# Mutating an antibody Fv against a ClpX-type ZB domain protein

The target was a ClpX-type ZB domain-containing protein from Planctomycetota. The modelled site spanned short strands and loops near its N-terminus, plus a loop near its C-terminus.

Target: MAPMQRNENGQVVISCDFCGTDWDQVRPMIEGHRGSVICLDCVKQAIADESAPPSQYSCTMCIRDQLPTKLKQWEPSPRPPAANPTAIICHDCLQQASQAFHRDNDVPWSKPQ

Starting Fv: VH: EVQLQESGPSLVKPSQTLSLTCSVTGDSKNLDGLSWIRKFPGNKLEYMGYIFPEDLASYHPSLKSRISITRDTSKNQHYLQLSSVTTEDTATYYCANLSKGYWGEGTLVTVSA VL: DIVLTQSPATLSVTPGDSVSLSCRASQSIDNYLHWYQQKSHESPRLLIKYASESMSGIPSRFSGSGSGTDFTLSINSVETEDFGMYFCQQSKSLPLTFGGGTKLEIK

Numbering runs sequentially along each chain, without an antibody numbering scheme. Every structure was predicted, and each outcome came from comparing computed interfaces rather than from measurement.

## Heavy-chain Phe52→Ile and light-chain His34→Phe

This candidate badly underperformed the starting baseline in silico and could not be placed reliably on the target. Phe52 had covered target Val12, Ile14 and Trp23, while His34 lay against target Val26. Isoleucine may have covered that hydrophobic patch poorly, but either mutation could have been responsible.

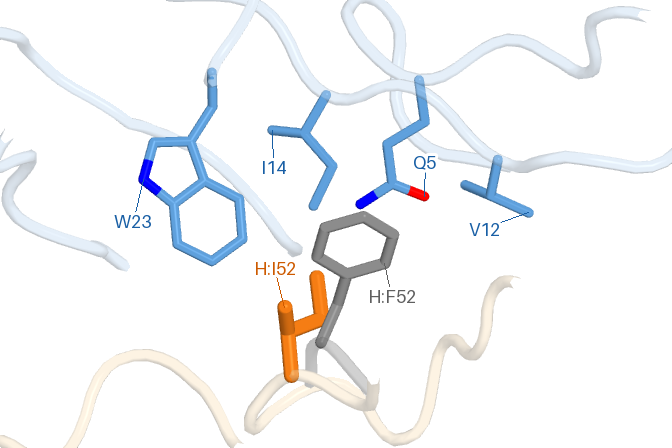
Heavy-chain Phe52→Ile overlaid on the earlier pose near target Val12, Ile14 and Trp23, with the old side chain gray, the new one orange and target residues blue. Only one of the repeated predictions is pictured each time, with dashes for its possible hydrogen bonds; the text counts only contacts that most of the models share.

## Light-chain Tyr32→Arg and Tyr50→Val

The pair underperformed by a wide margin in silico, leaving the pose uncertain. Both tyrosines had packed against and hydrogen-bonded to the target's Asp24–Arg27 loop. The mutations removed both rings and may have put a positive charge beside target Arg27.

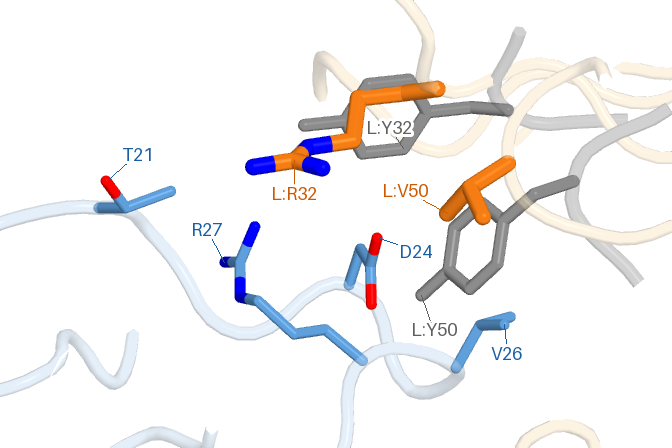
Light-chain Tyr32→Arg and Tyr50→Val with target Asp24, Val26 and Arg27.

## Heavy-chain Phe52→Tyr, Leu56→Phe and Ser58→Arg

In silico, these CDR-H2 mutations underperformed severely, with no dependable pose. The original residues had met target Gln5, Gln11, Val12, Ile14 and Trp23, with Ser58 hydrogen-bonding to the Val12 backbone. Every replacement was larger, so crowding was plausible.

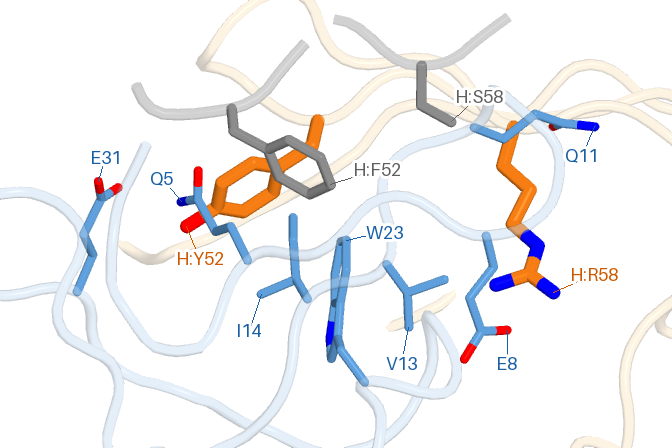
Heavy-chain Phe52→Tyr and Ser58→Arg with target Gln11, Ile14 and Trp23.

## Heavy-chain Leu98→Phe and light-chain Leu94→Ser

This candidate roughly matched the baseline in silico and was not kept. Phe98 rested on target Gln25 as leucine had, while Ser94 only grazed target Gln11. The heavy-chain Tyr59 backbone gained a hydrogen bond to Gln11 and light-chain Tyr32 lost one to target Arg27, perhaps an even trade.

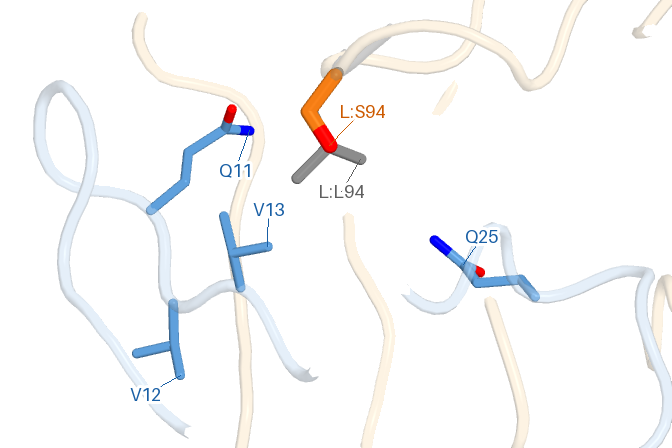
Light-chain Leu94→Ser with target Gln11 and Gln25.

## Heavy-chain Tyr50→His

Histidine outperformed tyrosine in silico and entered the baseline. Tyr50 had hydrogen-bonded to the target Val12 backbone and packed against target Trp23 and Gln25. His50 concentrated on Gln25, hydrogen-bonding to it while heavy-chain Ser35 stopped doing so. The smaller polar ring may have let CDR-H2 settle better, since heavy-chain Tyr59 also gained a backbone hydrogen bond with target Gly10. However, heavy-chain Glu54 now sat near the like charge of target Glu31.

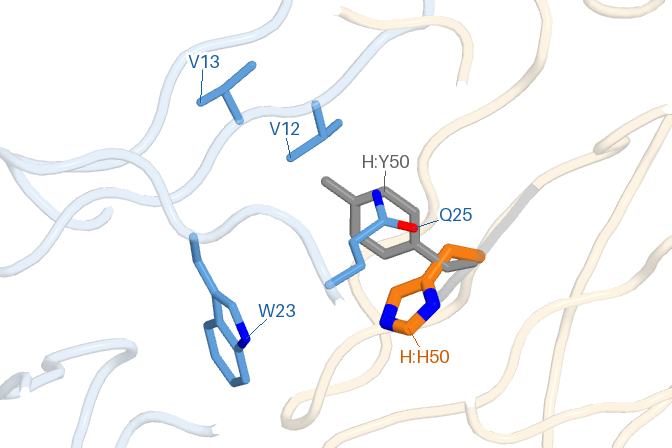
Heavy-chain Tyr50→His with target Val12, Trp23 and Gln25.

## Heavy-chain Ser58→Gly and light-chain Pro95→Phe

Against the His50 baseline, this candidate underperformed heavily in silico and gave no trustworthy pose. Glycine removed the hydroxyl that had bonded to the target Val12 backbone. Pro95 had only brushed target Gln11, but replacing it could have reshaped CDR-L3.

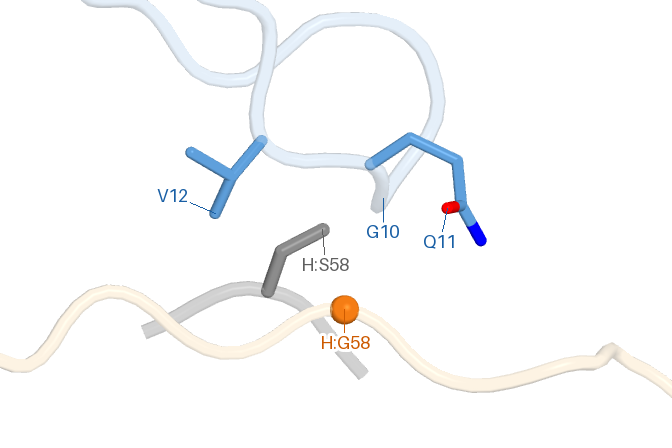
Heavy-chain Ser58→Gly with target Gly10, Gln11 and Val12.

## Heavy-chain Asp32→Gly, Pro53→Ala and Glu54→Asp

Together these outperformed the baseline in silico, and all were carried forward. Glu54 had pressed against target Glu31, whereas the shorter Asp54 hydrogen-bonded to target Gln5 and touched Gly35. Ala53, with the backbone NH that proline lacks, hydrogen-bonded to Glu31. Gly32 gave up aspartate's contact with target Trp23.

Heavy-chain Ser99 also gained a hydrogen bond to the target Val26 backbone, although the His50 and Tyr59 bonds gained earlier disappeared. Replacing repulsion at Glu31 with a hydrogen bond probably helped, but no mutation was tested alone.

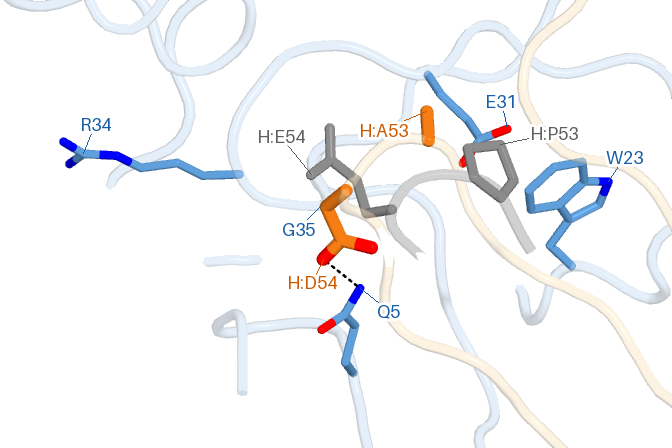
Heavy-chain Glu54→Asp and Pro53→Ala with target Gln5, Glu31 and Gly35.

## Heavy-chain Leu98→Phe and light-chain Tyr50→Arg

The result was a steep underperformance in silico, without a reliable pose. Leu98 had only skimmed target Gln25 and Val26, and phenylalanine there had been tolerated in an earlier pairing. That made Arg50 the likelier cause, as it replaced a ring lying on target Val26 and Arg27 with a charge that could repel Arg27.

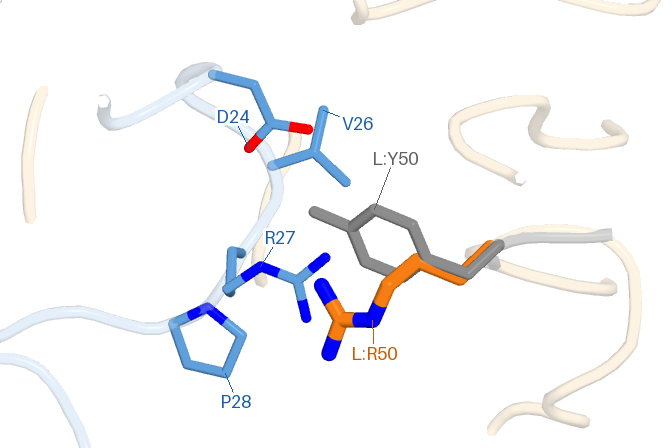
Light-chain Tyr50→Arg overlaid on the earlier pose near target Asp24, Val26 and Arg27.

## Light-chain Tyr32→Ser and Ser56→Pro

This pair greatly underperformed in silico, and the pose moved. Ser32 lost tyrosine's packing on target Asp24. Pro56 hardly reached target Asn105 and, lacking an NH, did not keep serine's backbone hydrogen bond to target Asp106. New heavy-chain hydrogen bonds to target Gln25 apparently did not compensate.

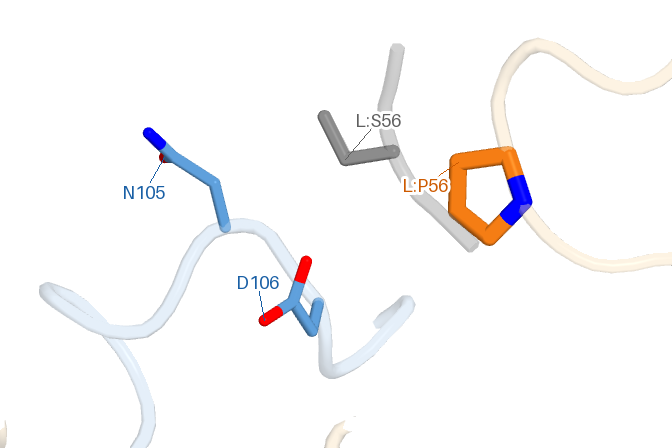
Light-chain Ser56→Pro with target Asn105 and Asp106.

## Heavy-chain Ser58→Val

Valine alone underperformed drastically in silico, and no convincing pose emerged. It could not replace the serine hydroxyl's bond to the target Val12 backbone, and its branching may have crowded that strand.

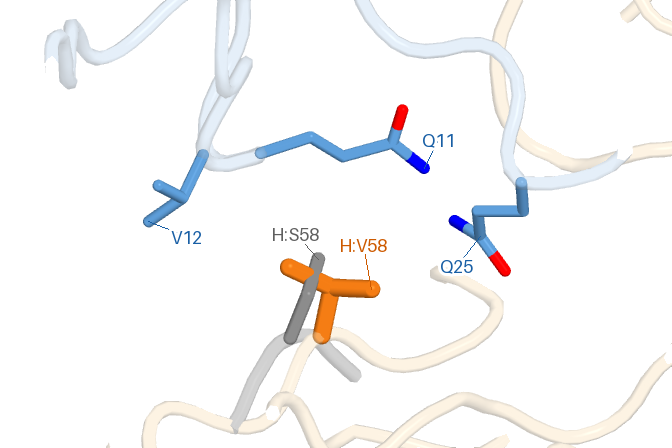
Heavy-chain Ser58→Val with target Gln11, Val12 and Gln25.

## Heavy-chain Asp54→Gly and Lys100→Gly, light-chain Ile29→Val

The candidate underperformed sharply in silico, with its placement unresolved. The glycines removed the side chains behind Asp54's hydrogen bond to target Gln5 and Lys100's salt bridge with target Asp104. Those losses seemed more important than trimming Ile29, which had no consistent target contact.

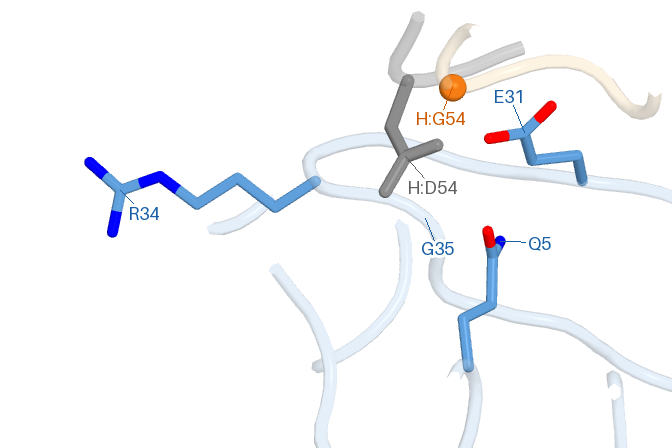
Heavy-chain Asp54→Gly with target Gln5, Glu31 and Gly35.

## Heavy-chain Leu98→Met and Ser99→Tyr, light-chain Tyr50→Trp

In silico, this combination strongly underperformed and yielded no credible pose. Leu98 had made little contact, but Ser99 had hydrogen-bonded to the backbones of target Gln25 and Val26, and Tyr50 also lay on Val26. Larger side chains converging there may have left the target loop too little room.

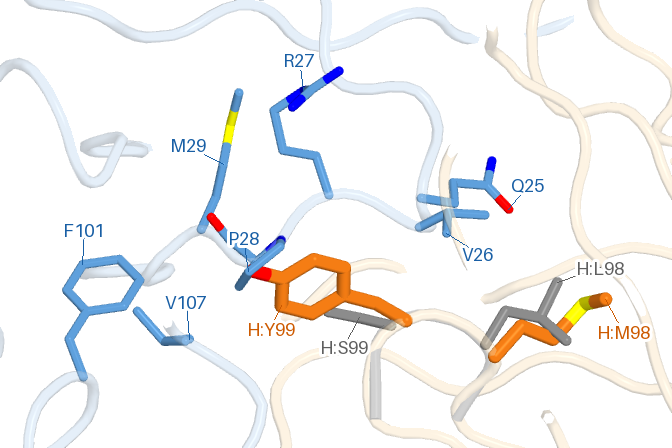
Heavy-chain Ser99→Tyr and Leu98→Met overlaid on the earlier pose near target Gln25, Val26 and Arg27.

## Heavy-chain Ser58→Ile

Isoleucine underperformed serine by a long way in silico, again without a settled pose. Arginine, glycine, valine and isoleucine differed widely in size, but all lacked serine's hydroxyl. That suggested its bond to the target Val12 backbone mattered more than hydrophobic packing.

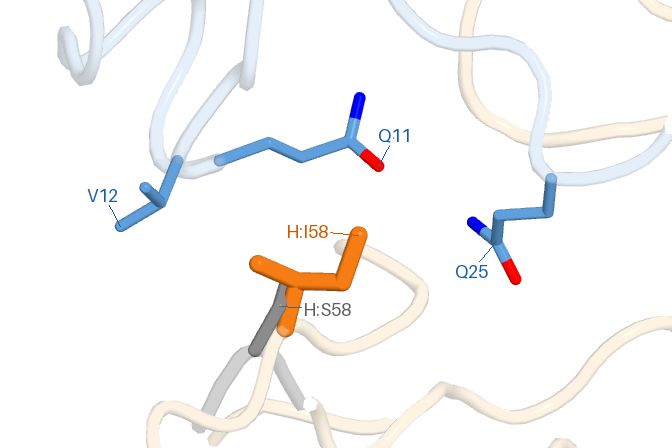
Heavy-chain Ser58→Ile with target Gln11, Val12 and Gln25.

## Heavy-chain Asp54→Asn and Leu98→Gln, light-chain Pro95→Ser

These mutations substantially underperformed in silico. Asn54 kept the hydrogen bond to target Gln5 but left Gly35, Gln98 stayed marginal, and Ser95 gained a hydrogen bond to target Gln11. The larger cost may have been indirect, as heavy-chain Ser99 and light-chain Lys49 both lost hydrogen bonds to the target Val26 backbone.

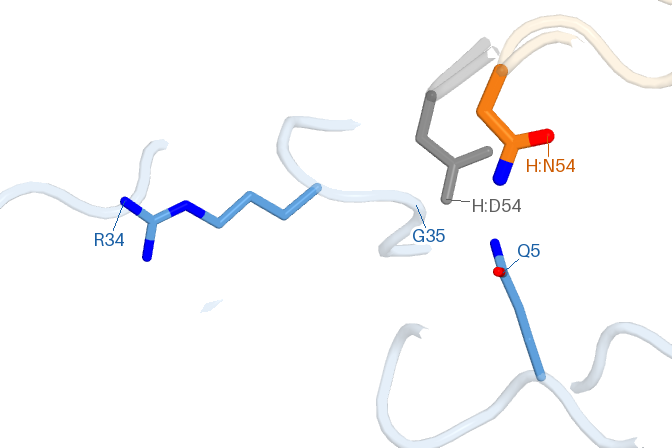
Heavy-chain Asp54→Asn with target Gln5, Arg34 and Gly35.

## Light-chain Tyr50→Phe and Glu53→Gln

This candidate outperformed the baseline in silico and replaced it. Phe50 kept the packing on target Val26 and Arg27 but lost the hydrogen bonds to target Asp24 and the Arg27 backbone. With valine, arginine and tryptophan appearing only in poor candidates, a ring of this size seemed more important than its hydroxyl.

Neither Glu53 nor Gln53 touched the target consistently, though light-chain Ser56 gained a hydrogen bond to the target Asn105 backbone. The contacts did not clearly explain the gain.

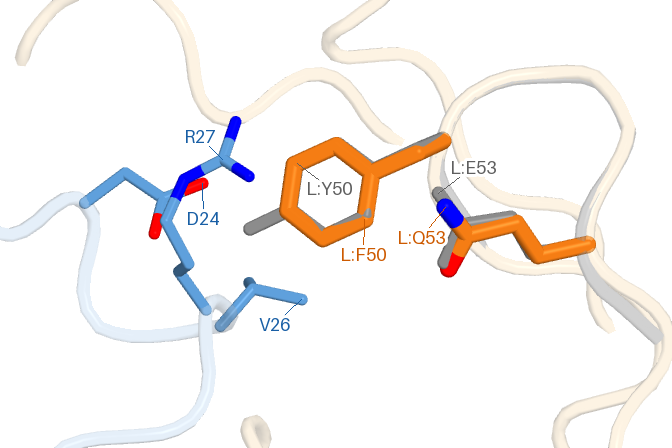
Light-chain Tyr50→Phe and Glu53→Gln with target Asp24, Val26 and Arg27.

## Light-chain Tyr32→Val

Valine fell far short in silico, underperforming the updated baseline. It still touched target Asp24, but heavy-chain Tyr47 lost its hydrogen bond to target Gln25, heavy-chain Gly33 lost its backbone bond to target Glu31, and heavy-chain Phe52 left target Val12. Despite some new contacts, this suggested the tyrosine ring helped orient the whole Fv, consistent with the arginine and serine candidates.

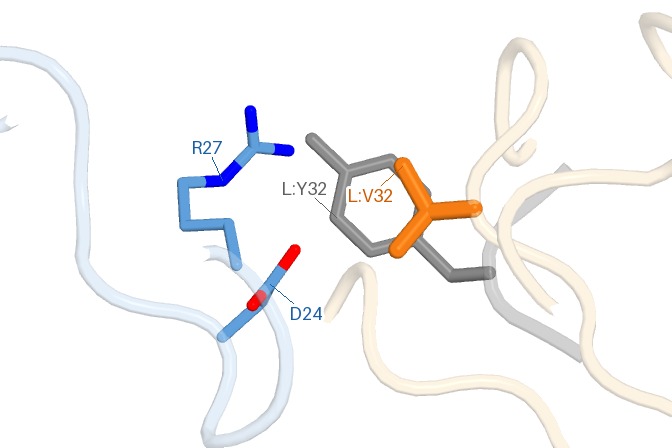
Light-chain Tyr32→Val with target Asp24 and Arg27.

## The resulting design and what the target favored

The best design carried heavy-chain Asp32→Gly, Tyr50→His, Pro53→Ala and Glu54→Asp, plus light-chain Tyr50→Phe and Glu53→Gln. It far outperformed the start in silico, with a confidently predicted interface.

Final Fv: VH: EVQLQESGPSLVKPSQTLSLTCSVTGDSKNLGGLSWIRKFPGNKLEYMGHIFADDLASYHPSLKSRISITRDTSKNQHYLQLSSVTTEDTATYYCANLSKGYWGEGTLVTVSA VL: DIVLTQSPATLSVTPGDSVSLSCRASQSIDNYLHWYQQKSHESPRLLIKFASQSMSGIPSRFSGSGSGTDFTLSINSVETEDFGMYFCQQSKSLPLTFGGGTKLEIK

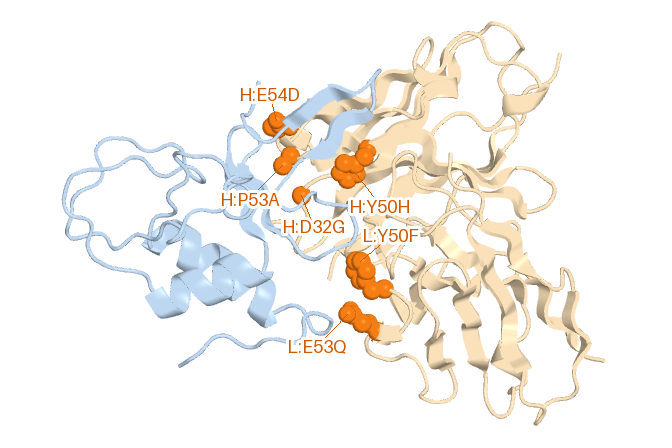
The final complex, with the target pale blue, the binder pale orange and side chains differing from the start as orange spheres.

The predictions favored a small hydroxyl at heavy-chain 58 for the target Val12 backbone, histidine over tyrosine at heavy-chain 50 beside target Gln25, and tyrosine at light-chain 32 over target Asp24. Single mutations supported each of these.

Evidence from combined mutations favored heavy-chain Phe52 on the hydrophobic patch, a free backbone NH at heavy-chain 53 for target Glu31, and a short aspartate at heavy-chain 54 for target Gln5. It also favored small heavy-chain Ser99 and light-chain Phe50 around target Val26, with heavy-chain Lys100 and light-chain Ser56 facing the target's Asp104–Asp106 loop.

The models argued against branched hydrophobic residues at heavy-chain 58 and small residues at light-chain 32. More tentatively, they disfavored extra bulk around target Val26 and like charges beside target Glu31 or Arg27.